Researcher: The target is a hydrogenase maturation protease from Pseudomonadota, possibly just one domain of it: MSTAKILIFAYGNPGRGDDALGPELTAAIELEKLPDVECQTDMQLQVEHVIDLMDRELILFIDADASCAEPFHFSEISGAKDDSYTSHAMTPHALLHAYRTVYKTDPPPAFLLRIRGFQFELGSPMSVKASSNLDAATVFVRNLSMEKTISFWRESVSQGYITRSE

The starting design is a minibinder of 81 residues: HLSRKERGKLTASEMLQERIRDIEEAGDLSIEESAEVLANTIERLAPSLVPGEIVEEAVEAVRESEDPEEAVREFIRRYLN

Computed backbone of the complex, before any changes:
């Protein structure tokens, strides 16, 4: 009956090489059958996903990233409007903003794991280097999911160049 | 009691109305710039909620409109309620 405390939401197109990183990670975590952890996967975020954010204590979004430092970058994120002129897939920042817009209250604490990928061509398999990064990310996410506290997640945020976006 | 699709339509309606208010309050976008911002917002929010051909039609209507904000209000009324 109760909603799982932790939501892990990965997005990416598994038919486009290293864009499979997110979906592969959630598949691995699902096999662990960790209590109070729910995994969801889709090719991209959509506005109706706001309903899945309700009543969570912690939210983790997982995406492949072509430019972050290896093996991955982990950060806490907040809602932000998207007002660009071009059509873009929905970002987790925009989804958090949508949550605030419709529910009139702050979403649960949310984090973004960007796993470094290298090749995103349609029909490509996942690269060996991305697979190595996936292994590191899987261990990291398992630890987050077992600890289940915001303080642990915040202590785990990447240190490197702290250029935060909101 | 709302279904996932009904919740999605309500959320998209609220976000589109917010974008219209932002454009009206800023007051410094051309009609073409307003149309592009609004068309991009529909393209981002609507594809999982309404048929693709309706999304395409709406995006074109907004981009060609002399009053993009009203074109979006009409889309909301007809398809998102």
């Amino acid at each position: 009956m109760s909603t799982a405390k932790i939501l892990i939401f990965a997005y990416g197109n598994p038919g486009r090489g290293d864009d499979a990183l997110g979906p592969e990670l959630t598949a691995a975590i699902e096999l662990e059958k960790l209590p109070d952890v729910e995994c969801q996967t889709d090719m991209q975020l959509q506005v109706e996903h706001v309903i899945d954010l309700m009543d969570r204590e912690l939210i983790l979004f997982i995406d492949a990233d072509a430019s972050c430092a290896e093996p991955f970058h982990f950060s806490e994120i907040s809602g932000a409007k998207d007002d660009s002129y071009t059509s873009h897939a929905m970002t987790p920042h925009a989804l958090l903003h949508a949550y605030r817009t419709v529910y009139k209250t702050d979403p649960p604490p949310a984090f973004l794991l960007r796993i470094r990928g290298f090749q995103f061509e349609l029909g490509s398999p996942m690269s060996v280097k991305a697979s190595s990064n996936l292994d590191a990310a899987t261990v990291f996410v398992r630890n987050l999911s077992m600890e289940k506290t915001i303080s642990f997640w915040r202590e785990s945020v990447s240190q490197g160049y702290i250029t935060r976006s909101e | 009691h709302l279904s996932r699709k009904e919740r999605g339509k309500l959320t998209a309606s609220e976000m589109l109305q917010e974008r219209i208010r932002d454009i009206e309050e800023a007051g410094d976008l051309s009609i073409e710039e307003s149309a592009e911002v609004l068309a991009n917002t529909i393209e981002r929010l609507a594809p999982s909620l309404v048929p693709g051909e309706i999304v395409e039609e709406a995006v074109e209507a907004v981009r060609e409109s002399e009053d993009p904000e009203e074109a979006v209000r009409e889309f909301i009324r007809r398809y998102l309620n």

How does it sit on the target?

Modeller: The structures and all effects on binding are computational calls, drawn from a model's view of the interface rather than from measurement. The binder uses mainly two helices. On helix 1, R7, L10, T11 and M15 cover a largely nonpolar patch formed by target V47, V50, A98, V102 and Y103. Binder R4 and D22 make salt bridges to target D52 and K81 respectively, and binder E18 hydrogen-bonds to target H97.

Helix 2 follows the target loop from D82 to S87, while binder L45, S48 and L49 meet the target around Q46, V47 and E48. This design is our initial baseline.

Researcher: Should R44->M, in binder helix 2, be avoided?

Modeller: No, it boosts predicted binding greatly. The arginine forms a salt bridge with target D82, whereas methionine settles against target H88, A89 and M90. A flexible nonpolar side chain seems to suit this part of the loop, enough to outweigh losing that bridge, binder R7's contact with target Y103 and binder R19's hydrogen bond to the target D82 backbone. M44 joins the baseline.

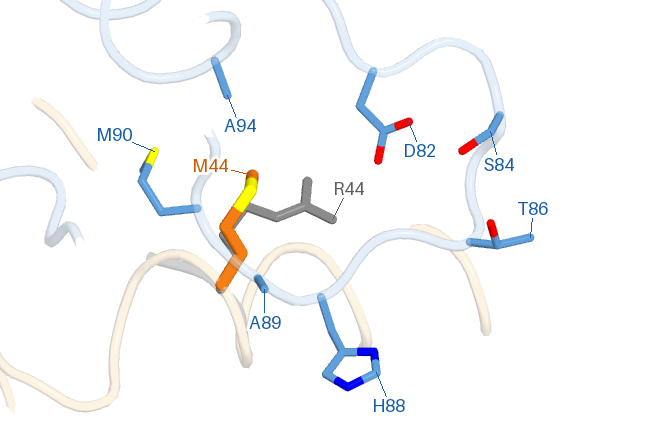
R44->M, with the old side chain in gray, the new one in orange and target residues, including D82, H88, A89 and M90, in blue. The close-ups each come from a single predicted structure, whose polar contacts are dashed; the text counts only contacts that most of the models share.

Researcher: Would V37->I, on the same helix, bind weaker than the baseline, or stronger?

Modeller: Probably neither; the predictions are roughly equal. Valine rests against target Y85, while isoleucine finds no lasting partner. Binder R7 regains target Y103, which may offset the loss. V37 stays.

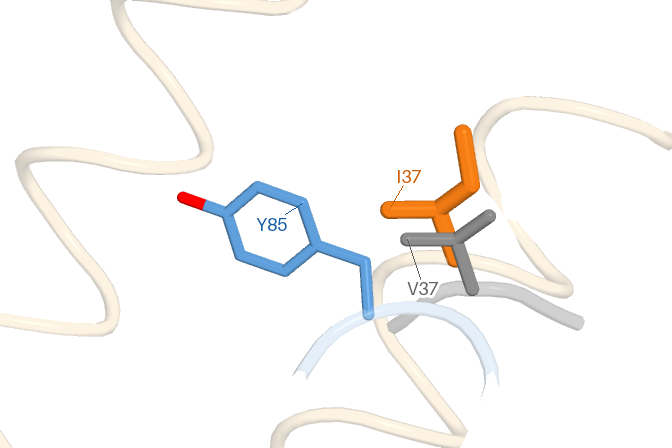
V37->I beside target Y85.

Researcher: Is binding better after E14->D in helix 1, or not?

Modeller: It's predicted to be worse. Glutamate lies against target V102, but aspartate only grazes target T101. The charge is the same and the side chain is one carbon shorter, so lost reach is the likely cause. The substitution is dropped.

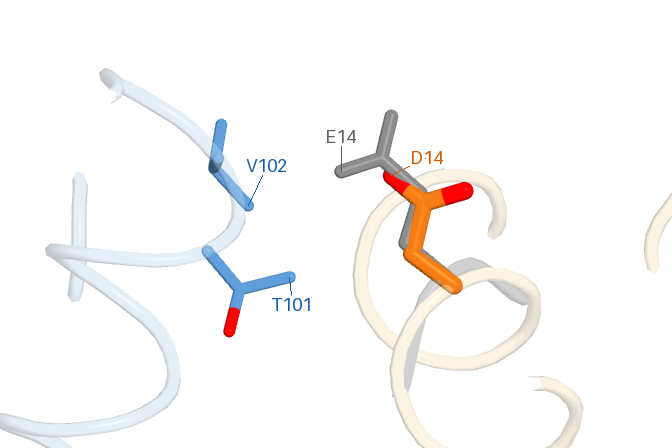
E14->D near target T101 and V102.

Researcher: Should a designer steer clear of R4->V, near the start of helix 1?

Modeller: Yes, computed binding drops sharply. Valine still touches target E48, but cannot replace arginine's salt bridge to target D52. That charge pair appears to be worth much more than the contact binder M15 gains with target T101. R4 remains.

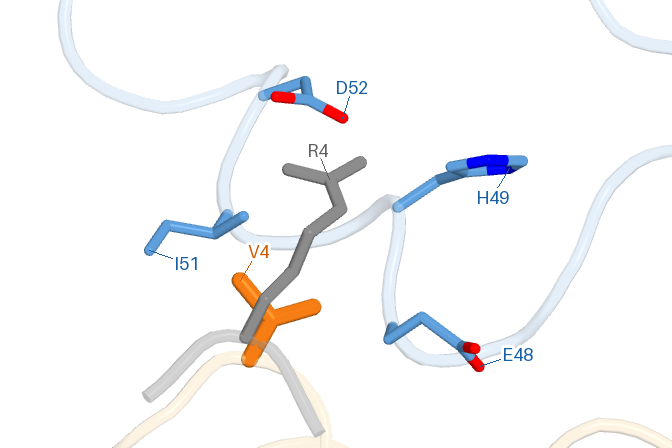
R4->V with target E48, H49, I51 and D52.

Researcher: Would L10->E/E14->L, both in helix 1, make binding weaker or stronger?

Modeller: Stronger, most likely, according to the model. In the baseline, binder L10 has no stable contact, and its replacement just brushes target V102. At position 14, glutamate's contact with target V102 gives way to leucine's with target T101. Leucine may suit that threonine's methyl group, but the substitutions come together, so neither can take the credit alone. Both enter the baseline.

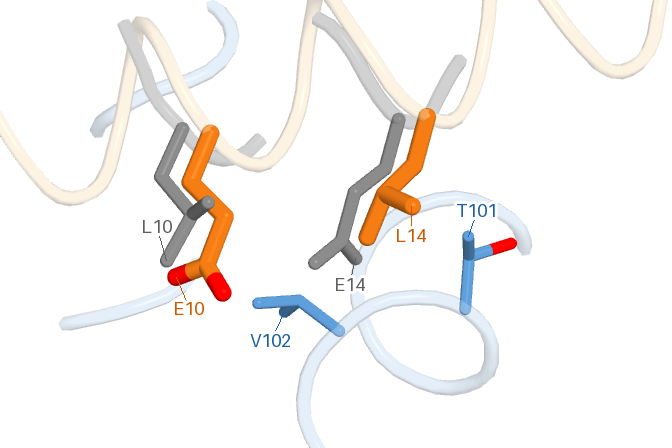
L10->E/E14->L opposite target T101 and V102.

Researcher: Does T41->A in helix 2 improve binding, or not?

Modeller: No, the prediction is unchanged. Neither threonine nor alanine engages the target consistently, so trimming this side chain seems to cost the interface nothing. The baseline keeps T41.

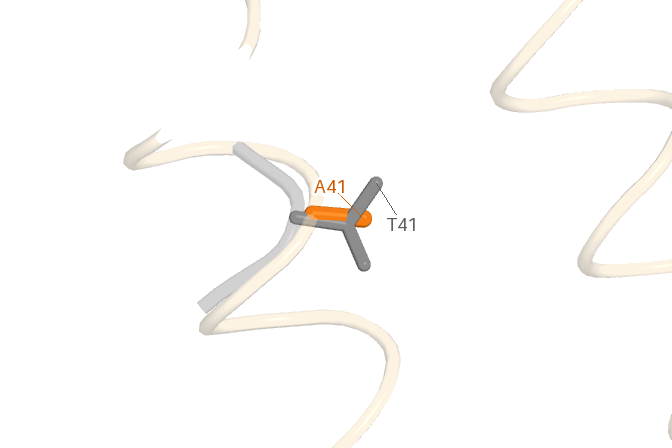
T41->A, with no target residue close enough to draw.

Researcher: Is R4->E a substitution to avoid?

Modeller: Yes, modelled binding falls steeply. Arginine now lies against target I51 while pairing with target D52. Glutamate touches target E48 and I51, but puts a negative charge near D52, presumably turning attraction into repulsion. Together with the valine result, this suggests that packing here cannot stand in for the salt bridge. R4 is retained.

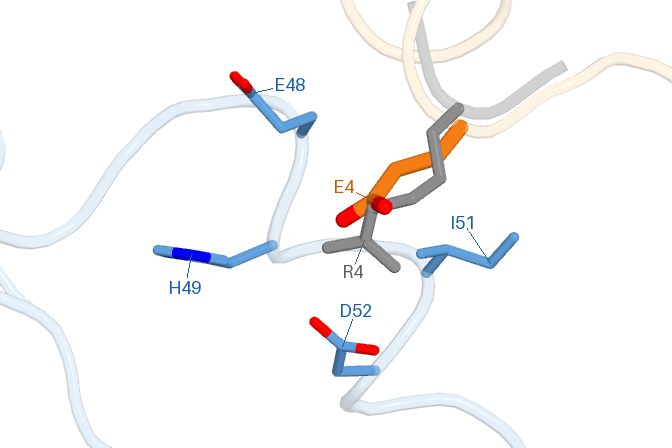
R4->E with target E48, H49, I51 and D52.

Researcher: Would the G8->L variant, in helix 1, bind more weakly or more strongly?

Modeller: Far more weakly, by the prediction. Glycine sits just within reach of target V47 and E48. Leucine presses against target E48 and I51, while binder T11 loses target V47 and binder S48 loses its hydrogen bond to target Q46. The added bulk probably keeps the helix from seating closely. G8 stays.

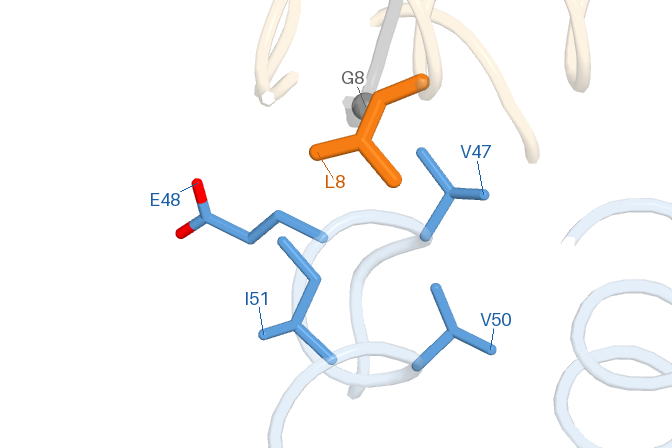
G8->L among target V47, E48, V50 and I51.

Researcher: Is binding any better after H1->S/T41->A?

Modeller: No better; it is expected to stay about the same. Neither the binder's first residue nor position 41 in helix 2 holds a target contact, before or after. That agrees with the step testing T41->A alone, and neither substitution is kept.

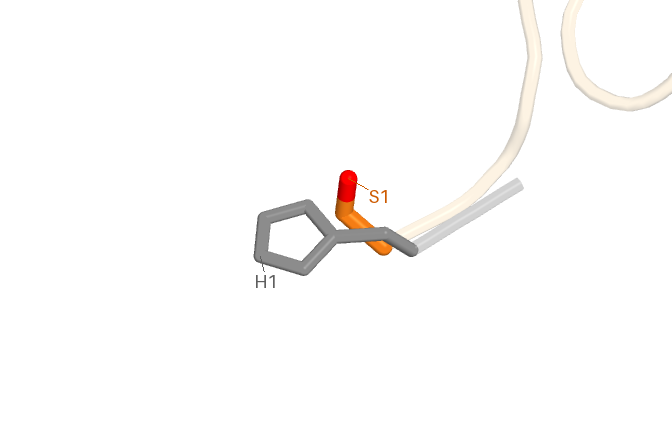
H1->S, with no target residue near enough to show.

Researcher: Should E69->M, in helix 4, be avoided?

Modeller: Not necessarily; it's neutral in the model. This position lies away from the interface, and neither glutamate nor methionine has a steady partner on the target. The baseline is unchanged.

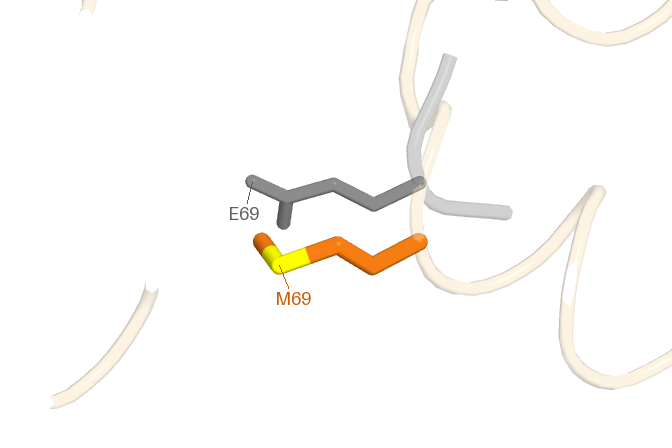
E69->M, with no target residue in drawing range.

Researcher: Would R7->I, in helix 1, bind weaker than the baseline, or stronger?

Modeller: Stronger is the prediction. Arginine leans on target V102 at this stage, whereas isoleucine only skims target V50 and Y103. Elsewhere, binder R4 gains contact with target E48, and binder M15 with target T101. A compact, uncharged side chain may let the helix settle better on this nonpolar patch, so the benefit could be indirect. I7 is carried forward.

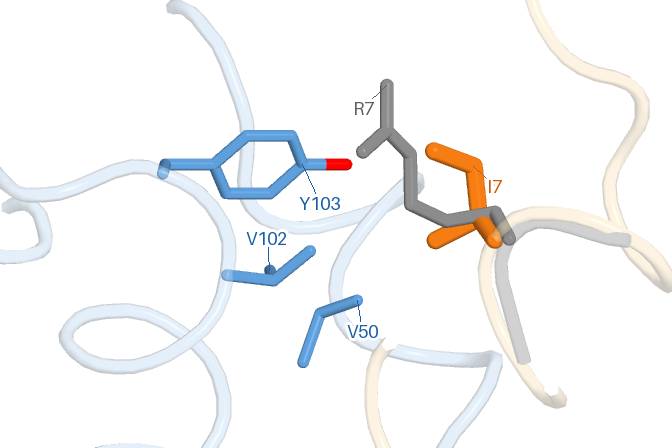
R7->I near target V50, V102 and Y103.

Researcher: Is binding better with L2->I, in the binder's opening loop, or not?

Modeller: It's predicted to be much worse. Leucine has no regular contact with the target, yet with isoleucine the model cannot place the binder reliably. The contacts don't explain this result. L2 remains.

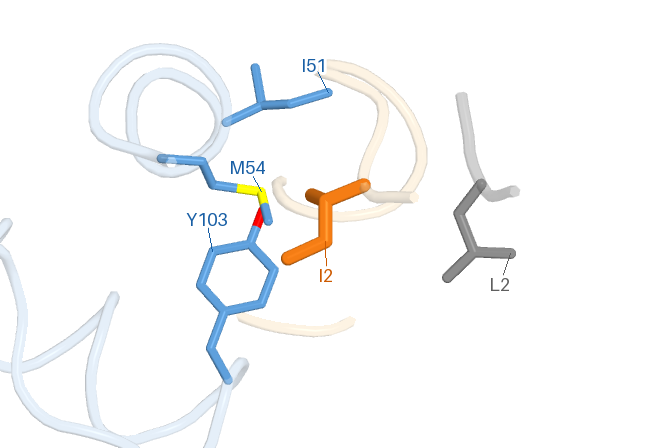
L2->I, laid onto the earlier design's pose, with target I51, M54 and Y103.

Researcher: Should T11->F/A12->L, in the middle of helix 1, be avoided?

Modeller: Yes, expected binding drops a long way. Binder T11 nestles among target V47, A98 and V102, and binder A12 lightly touches V47. With both enlarged, no dependable binding arrangement emerges. Crowding is a plausible cause, though either substitution or both could be responsible. Neither is adopted.

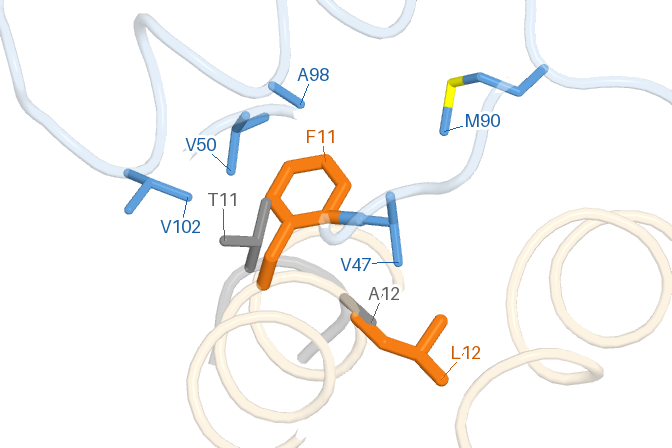
T11->F/A12->L with target V47, V50, M90, A98 and V102.

Researcher: Would R63->M, in helix 3, weaken binding or strengthen it?

Modeller: Probably neither; computed binding is about level. Arginine makes only glancing contact with target H88, and methionine makes none that persists, so that contact seems to contribute little. R63 stays.

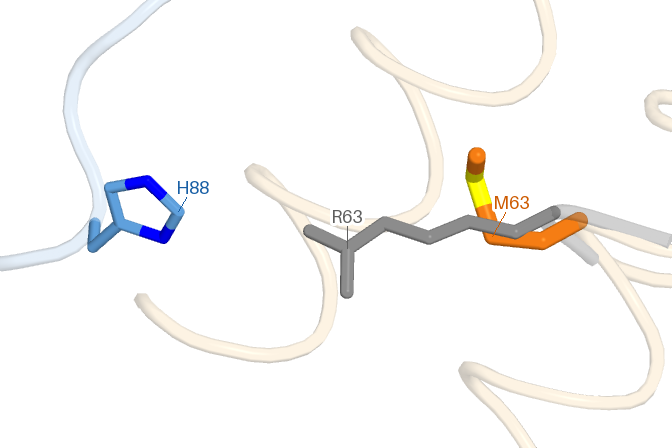
R63->M near target H88.

Researcher: Is binding better after L2->K, or not?

Modeller: Not better; it's essentially unchanged in the model. Lysine, like leucine, has no settled contact with the target. Position 2 therefore doesn't seem to require leucine, or even a nonpolar residue, and the isoleucine result remains unexplained. The baseline keeps L2.

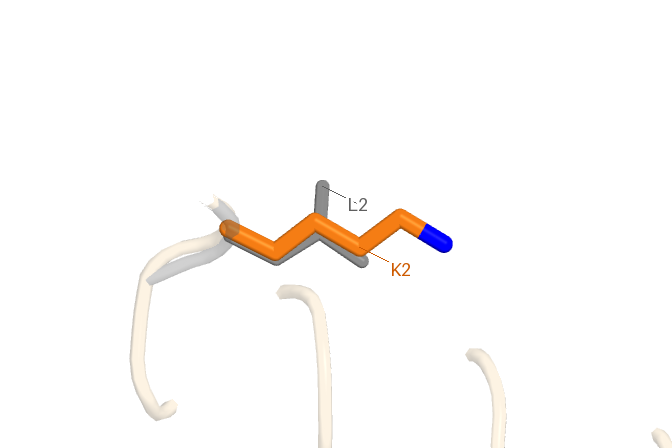
L2->K, with no target residue close enough to appear.

Researcher: Is there reason to avoid I54->K, in helix 3?

Modeller: Not necessarily; its predicted effect is neutral. It swaps a nonpolar side chain for a charged one, but neither holds on to the target. It isn't carried forward.

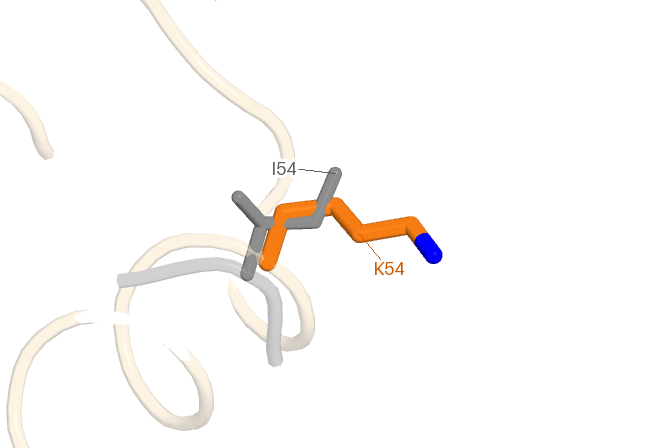
I54->K, with no target residue near enough to draw.

Researcher: Would the L14->Y variant, in helix 1, bind weaker or stronger?

Modeller: Much weaker, the model suggests. Both side chains rest on target T101, but with tyrosine, binder M15 loses its own contact with T101 and binder I7 picks up target I51. The large ring may shift the helix. Since aspartate also fares poorly here, the position seems to need reach without too much bulk. L14 is retained.

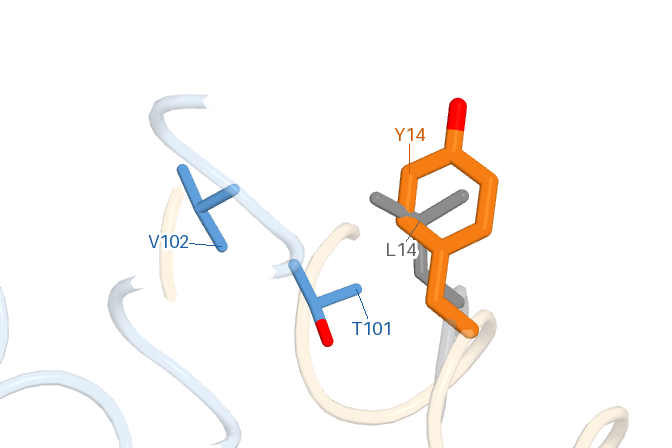
L14->Y beside target T101 and V102.

Researcher: Which design comes out best overall?

Modeller: The one carrying R7->I/L10->E/E14->L/R44->M. Its interface is modelled with confidence, and it is predicted to bind far better than the starting design. Its sequence is: HLSRKEIGKETASLMLQERIRDIEEAGDLSIEESAEVLANTIEMLAPSLVPGEIVEEAVEAVRESEDPEEAVREFIRRYLN

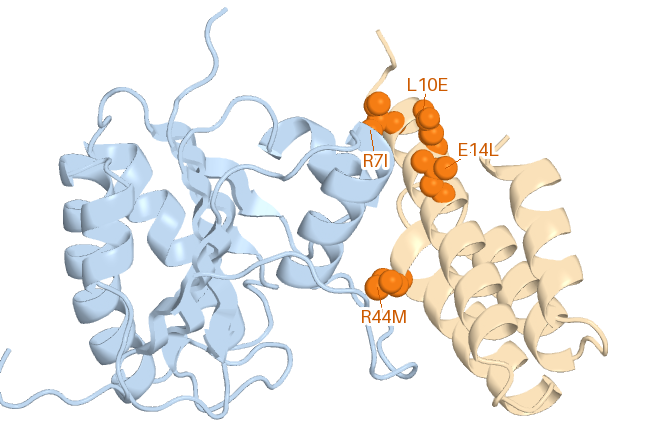
The whole final complex, with the target in pale blue, the binder in pale orange and the side chains that differ from the start as orange spheres.

Researcher: What does this target want from a binder?

Modeller: The predictions favor closely fitted nonpolar contacts bordered by matching charges. The clearest gain is methionine at binder position 44, against target H88, A89 and M90, and the clearest charge pair to preserve is binder R4 with target D52. Along helix 1, they favor isoleucine at 7, tiny glycine at 8, small residues at 11 and 12 near target V47, and leucine at 14 on target T101, accompanied by glutamate at 10 on target V102.

Other modelled contacts complete the interface, although no step tests them directly. Binder M15 covers target A98 and T101, binder E18 and D22 pair with target K81, and binder L45 and L49 rest on target V47. Hydrogen bonds link binder N40 and E43 to target H88, and binder S48 to target Q46 and E48.

In the binder, the predictions argue against removing or reversing the positive charge at 4, adding bulk at 8 or at 11 and 12 together, and placing aspartate or tyrosine at 14. They also disfavor isoleucine at 2, for no evident reason. The substitutions tried at 1, 37, 41, 54, 63 and 69 make little difference, so the predicted gains lie on the target-facing side of helix 1 and where position 44 meets the target's loop.